Tuning a minibinder against a PucR family regulator

The target is a PucR family transcriptional regulator from Paenibacillus, possibly just one domain of it.

Target sequence: MRRLWQRFAQEDKSGELQQTLQAYYEENGEQRRIAERLAIHRNTLRYRLQRIHEATGKDPKHFRDLYTLMTARWLSALGDKENGSSV

Starting minibinder: MSKKSKAEELLSTPEGRELLAAHRALIRRMISFAEDGLRVLNKAKEAKENGEEESEDDDIQDFLAISAEEWEDFIEEYESGLKILKKMLQ

Backbone model:
């Protein structure tokens, strides 16, 4: 799971896909609210969700896949804190 | 008591406590997501049963396009995920 997130984050250099996934998760997948929060058109949101799917092999509309993505992010953050170092 | 678990070791630091709190927050968010997702899936099921092929709601529209078998798989996935996550918080 950590390698999945690390690869995704490396491919998402702008952070746009990570920001989109975060908003998708925090807005309970409600596309209108996500698009408003991100100040993007709904077509751009659909494109970014497709890009997340292509980059990770996980479709955020599937509950198991979304849980895997969010768990992978959490595990990646946990690995970064494993040594007790700050940033 | 002579050996610390991984969780006890993490709880010995402020950073570890913050990360564990974030994990519980993740579980709570995923529960909320699943509850809202089931509401959307059930609305899409009603729309499909009423012969609707399109919706102004983008979330419902996405689910109207899938097969009845895939639809049942979505609901089962959300329901079993919800049960598991609620147990993890107890």
């Amino acid at each position: 799971m950590r390698r999945l997130w690390q690869r995704f984050a490396q491919e998402d250099k702008s952070g746009e896909l990570q920001q989109t996934l975060q908003a998708y998760y925090e807005e309970n997948g409600e596309q209108r609210r996500i698009a408003e929060r991100l100040a993007i058109h709904r077509n751009t949101l659909r494109y970014r969700l497709q890009r997340i799917h292509e980059a990770t092999g996980k479709d955020p509309k599937h509950f198991r896949d979304l849980y895997t993505l969010m768990t992978a992010r959490w595990l990646s953050a946990l690995g970064d804190k494993e040594n007790g170092s700050s940033v | 008591m002579s050996k610390k678990s991984k969780a006890e070791e993490l709880l010995s630091t402020p950073e570890g406590r913050e990360l564990l709190a974030a994990h519980r927050a993740l579980i709570r968010r995923m529960i909320s997501f699943a509850e809202d997702g089931l509401r959307v899936l059930n609305k899409a099921k009603e729309a499909k049963e009423n012969g609707e092929e399109e919706s102004e709601d983008d979330d419902i529209q996405d689910f109207l396009a899938i097969s009845a078998e895939e639809w049942e798989d979505f609901i089962e996935e959300y329901e079993s995920g919800l049960k598991i996550l609620k147990k993890m918080l107890q």

All structures and outcomes here come from predictions of the interface, and none has been checked by experiment.

What does S32M/F33Y do to the starting design, our first baseline? In the binder's second helix, S32 hydrogen-bonds to target N28, while F33 nestles against target Y24, N28, G29, F63 and L66.

Result: This variant is far inferior by the score and is dropped. It has no reliably predicted placement on the target. Losing the serine hydroxyl or crowding the ring's pocket could each be responsible.

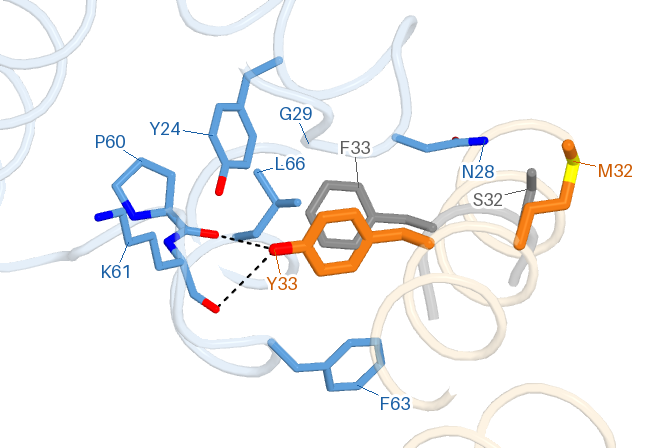
Binder swaps S32M/F33Y near target Y24, N28, G29, F63 and L66, with old side chains gray, new ones orange and target residues blue. Each close-up shows one of several predicted models, with close polar atoms joined by dashes; the description keeps to bonds found in a majority of the models.

How does E18A/F74K fare? Binder E18, in helix 2, has no consistent contact with the target, and F74, in helix 4, rests on target K61 and H62.

Result: By the score, the pair is inferior, so the baseline stays. K74 hydrogen-bonds to target H62, but the ring's packing is gone, as are hydrogen bonds from binder D59 and D62 to target Q31. A positive charge may sit poorly beside target K61.

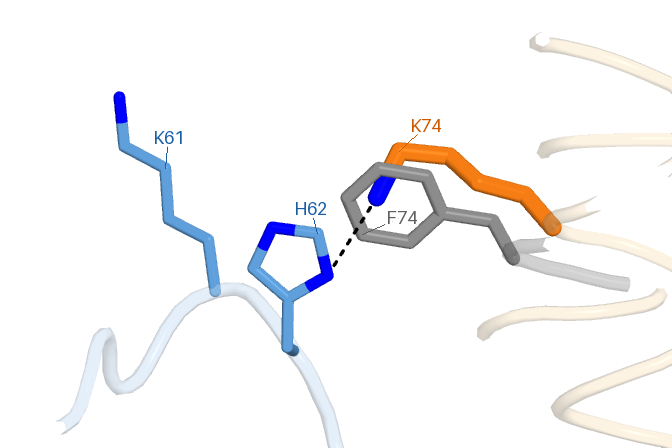
Binder swap F74K beside target K61 and H62.

What about M30F/D36S, both in helix 2? M30 lies against target Y25, F63, L66 and Y67. D36 hydrogen-bonds to target N28 and sits near the like charge of target E30.

Result: The score is about level, and neither swap is kept. F30 also reaches target M70, while S36 hydrogen-bonds to target E30 instead of N28. Relief of charge repulsion might be offsetting a cost elsewhere.

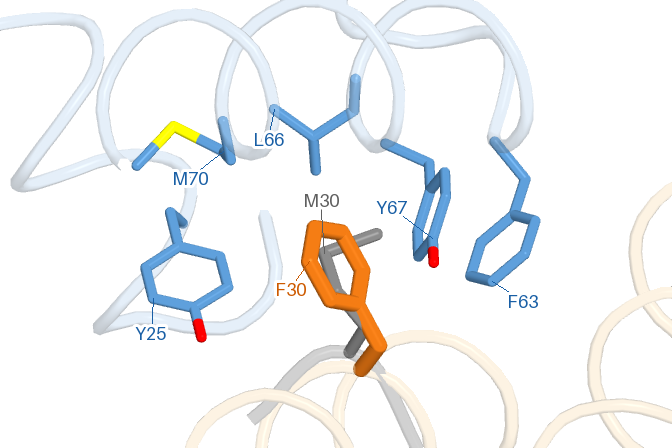
Binder swap M30F among target Y25, F63, L66, Y67 and M70.

Does A22S make a difference? This helix 2 alanine only grazes target W74.

Result: The variant is superior by the score and becomes the baseline. S22 hydrogen-bonds to target W74. Tryptophan's ring carries an NH group, and a small hydroxyl probably gives it a partner without adding much bulk.

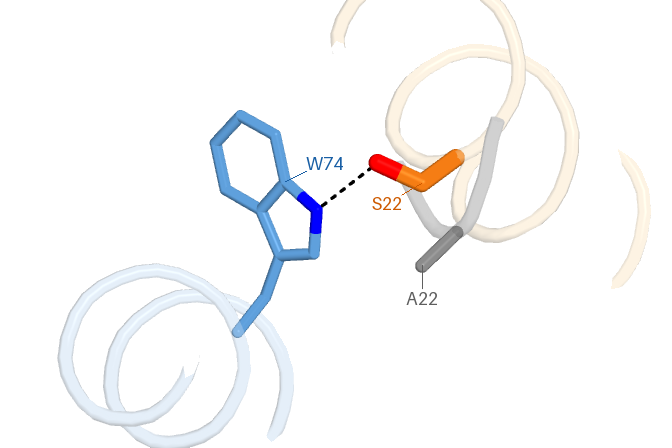
Binder swap A22S next to target W74.

What happens with L85W? The leucine, in helix 4, leans on target F63 and Y67.

Result: Tryptophan proves far inferior by the score, and leucine stays. The new side chain touches the same two residues, so the contacts do not explain the drop. It may simply be too bulky.

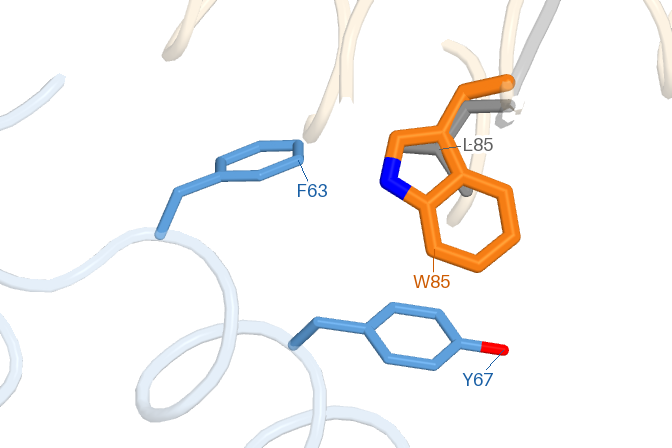
Binder swap L85W with target F63 and Y67.

How does R29M/F74Y compare? In helix 2, R29 lies along target Y25 and E26, hydrogen-bonding to their backbones and to target N28. F74 sits against target K61 and H62.

Result: This pair is inferior by the score and is set aside. Y74 adds a hydrogen bond to target H62. M29 keeps the packing but loses arginine's hydrogen bonds, which seems the likelier cost.

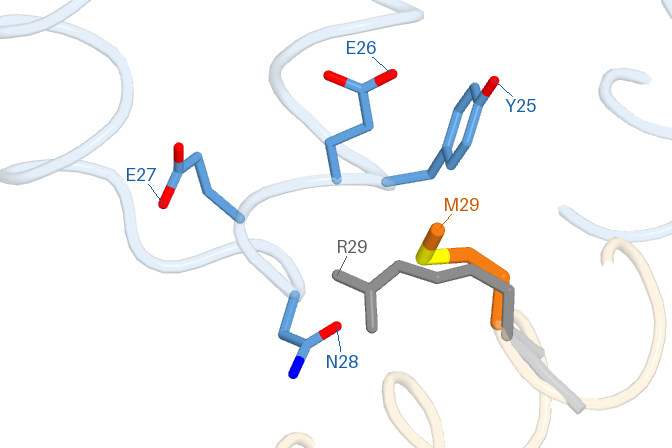
Binder swap R29M alongside target Y25, E26, E27 and N28.

What comes of L26W/D59S? L26, in helix 2, touches target Y67 and W74. D59, in helix 3, meets target Q31, hydrogen-bonding to its backbone, and lies against the similarly charged target E30.

Result: The score marks the variant as far inferior, and the baseline holds. W26 leaves target W74 and contacts Y25, Y67, M70 and T71, while S59 bonds to the target backbone at G29 and Q31. The large ring may fit badly, though neither swap is tested alone.

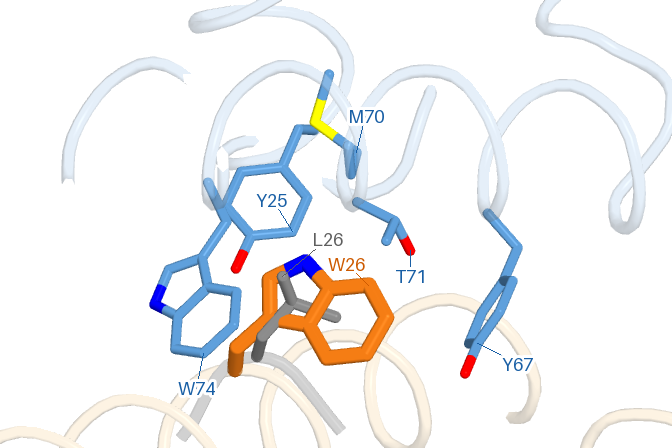
Binder swap L26W among target Y25, Y67, M70, T71 and W74.

What is the effect of E77L? From helix 4, E77 presses against target H62 and F63, hydrogen-bonding to the histidine and to the target backbone at F63 and R64.

Result: Leucine is far inferior by the score and is discarded. The prediction cannot place this binder with confidence. A carboxylate can accept hydrogen bonds from backbone NH groups, and leucine probably leaves them unsatisfied.

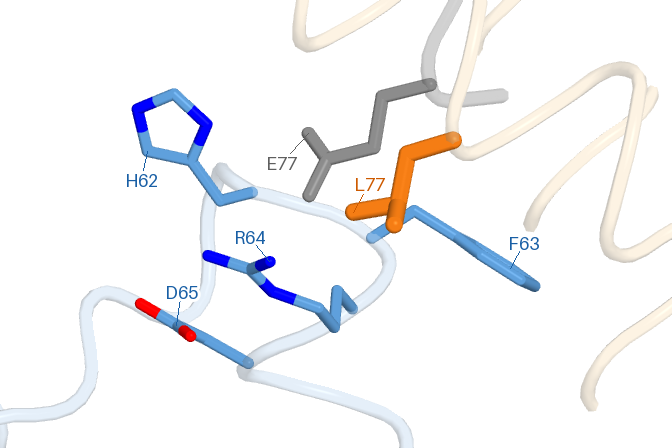
Binder swap E77L, overlaid on the earlier design's pose, near target H62, F63 and R64.

And E77M? This puts a flexible methionine in place of the same glutamate, with its bonds to target H62, F63 and R64.

Result: It too is far inferior by the score, so glutamate remains. M77 touches all of those residues but hydrogen-bonds to none, and binder F33 loses contact with target Y25. Filling the space appears to be no substitute for the polar bonds.

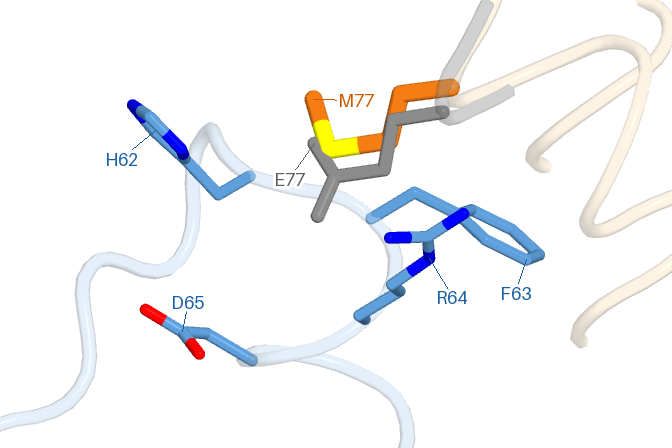
Binder swap E77M near target H62, F63 and R64.

What does reversing a charge with R29E do? The arginine hydrogen-bonds to target N28 and to the target backbone at Y25 and E26.

Result: By the score, this variant is far inferior, and it is not kept. E29 retains only packing against target Y25. A charged glutamate cannot donate hydrogen bonds to backbone carbonyls, and target E26 may repel it.

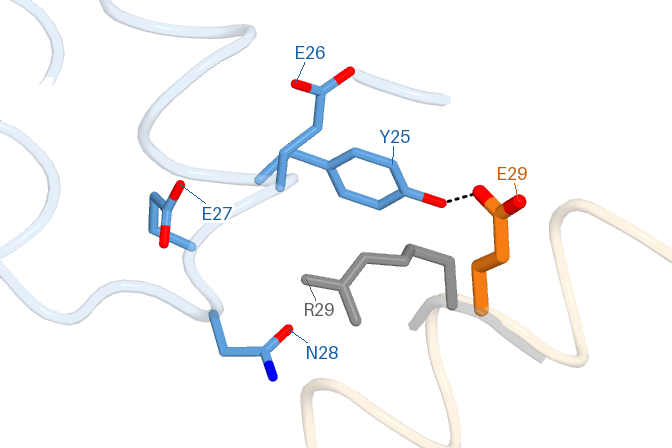
Binder swap R29E alongside target Y25, E26, E27 and N28.

How does F74Y behave alone? The phenylalanine contacts target K61 and H62.

Result: The variant roughly ties by the score, leaving the baseline unchanged. Y74 keeps the same partners, binder E77 gains a salt bridge to target R64, and binder M30 loses touch with target Y25. The hydroxyl seems tolerated, which points to R29M as the liability in the earlier pair.

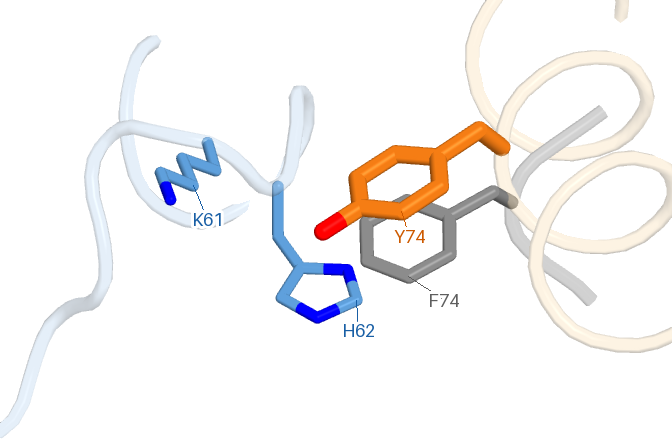
Binder swap F74Y beside target K61 and H62.

What if two leucines are shortened, as in L26V/L85V? L26 meets target Y67 and W74, and L85 meets target F63 and Y67.

Result: The pair is far inferior by the score, and both leucines stay. No dependable arrangement of the complex emerges. Valine has less reach and suits helices less well, either of which could matter at either position.

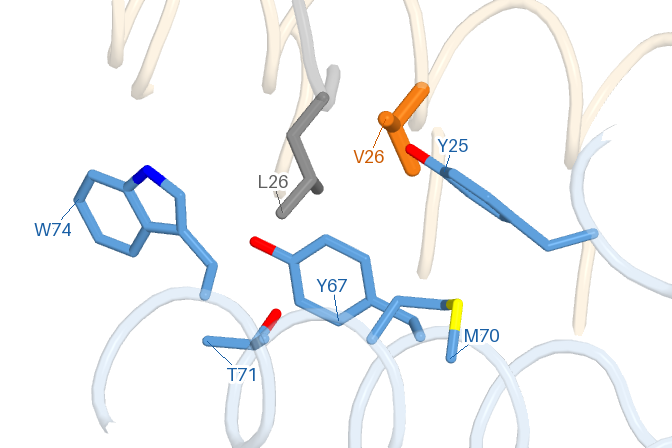
Binder swap L26V, overlaid on the earlier design's pose, near target Y67, M70 and W74.

What does M30F do by itself? In this baseline, the methionine sits among target Y25, F63, L66, Y67 and M70.

Result: Phenylalanine is inferior by the score and is dropped. Its partners are unchanged, so the contacts offer no explanation, though a rigid ring may adapt less well than methionine. D36S may have masked this cost earlier, on a slightly different baseline.

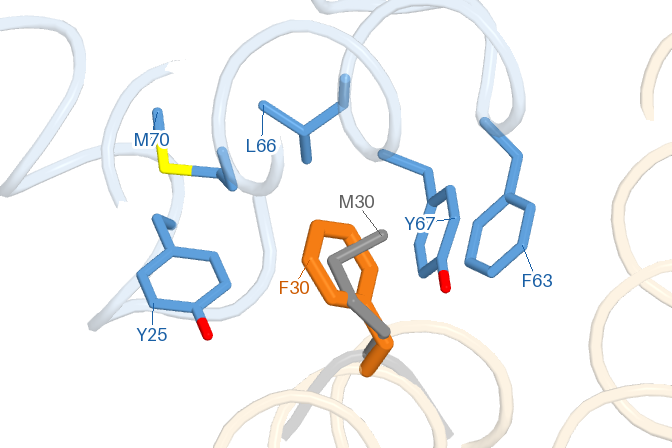
Binder swap M30F surrounded by target Y25, F63, L66, Y67 and M70.

Where does R29Q land? A neutral amide replaces the arginine that bonds to target Y25, E26 and N28.

Result: Glutamine is superior by the score and joins S22 in the baseline. Q29 keeps hydrogen bonds to target N28 and the Y25 backbone, and the backbone of binder S32 gains one to target N28. Set beside methionine and glutamate, this suggests that the position needs a hydrogen bond donor more than a positive charge.

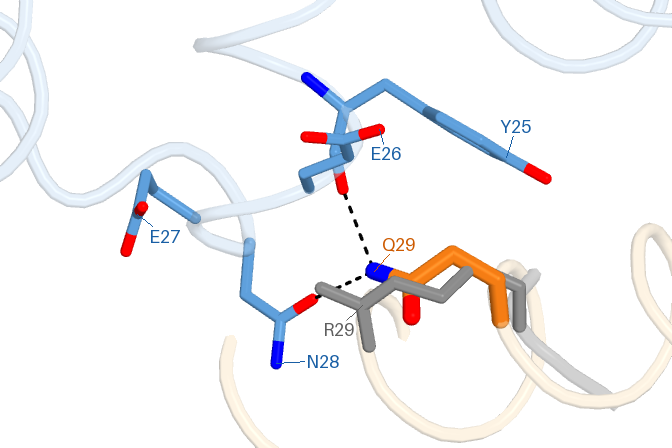
Binder swap R29Q alongside target Y25, E26, E27 and N28.

How does L19I/A34G turn out? In helix 2, L19 rests on target W74 and L78, and A34 on target F63.

Result: The score rates the variant superior, and both swaps carry forward. I19 retains only target L78, and G34 scarcely brushes target F63. These thinner contacts do not account for the gain, and neither swap can be credited alone.

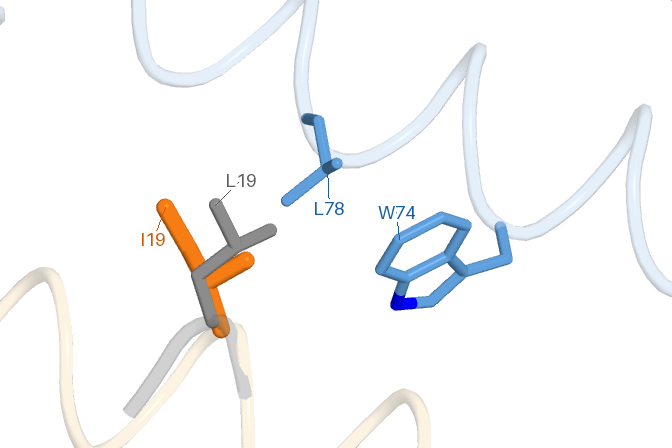
Binder swap L19I with target W74 and L78.

What follows from A25L/L85E? Binder A25, in helix 2, just skims target Y25, while L85 lies against target F63 and Y67.

Result: This variant is inferior by the score, so the baseline stands. L25 still makes little contact, and E85 keeps leucine's partners. Binder D59 gains contact with target E30, while binder F33 loses target G29. Placing a charge against two aromatic rings is a plausible cost.

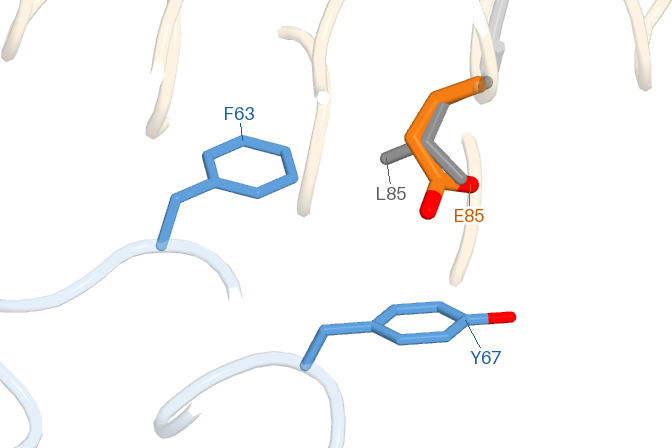
Binder swap L85E with target F63 and Y67.

What about W71R/L82V, both in helix 4? Binder W71 makes no lasting contact with the target, and L82 touches target F63.

Result: By the score, the pair is superior, and both swaps are kept. R71 also lacks a steady partner, V82 still meets target F63, and binder D59 now settles against target E30 and Q31. A subtle shift of the helices might be responsible, but the two swaps' roles cannot be separated.

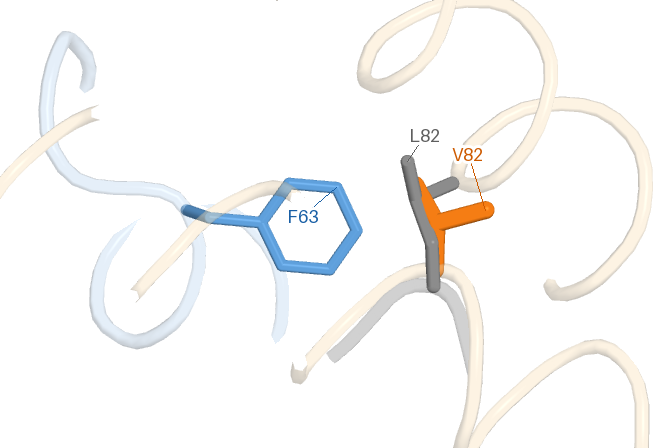
Binder swap L82V next to target F63.

The best design overall carries L19I/A22S/R29Q/A34G/W71R/L82V. It is far superior to the start by the score, and its interface is predicted with confidence.

Final sequence: MSKKSKAEELLSTPEGREILASHRALIRQMISFGEDGLRVLNKAKEAKENGEEESEDDDIQDFLAISAEEREDFIEEYESGVKILKKMLQ

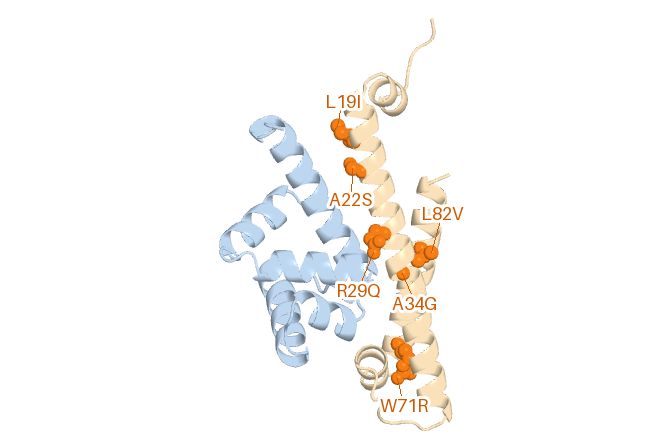
The whole final complex, with the target pale blue, the binder pale orange and side chains that differ from the start as orange spheres.

What does this target want from a binder? The predictions favor a hydrophobic center, with binder L26, M30, F33 and L85 covering the target surface around Y25, F63, L66, Y67, M70 and W74. Leucine is preferred over tryptophan at binder position 85, and methionine over phenylalanine at 30. The case for keeping L26 and F33 rests on paired swaps.

Around that center, they favor well-placed hydrogen bonds: glutamate at binder position 77 for target H62 and the F63 and R64 backbone, glutamine at 29 for target Y25 and N28, and serine at 22 for target W74. Either phenylalanine or tyrosine serves at binder position 74. In the final model, binder D58 forms a salt bridge with target R42, as does binder D62 with target R46 and K61, though neither aspartate is varied.

The predictions argue most clearly against hydrophobic replacements at binder position 77, side chains that cannot donate a hydrogen bond at 29, and bulky rings at 30 or 85.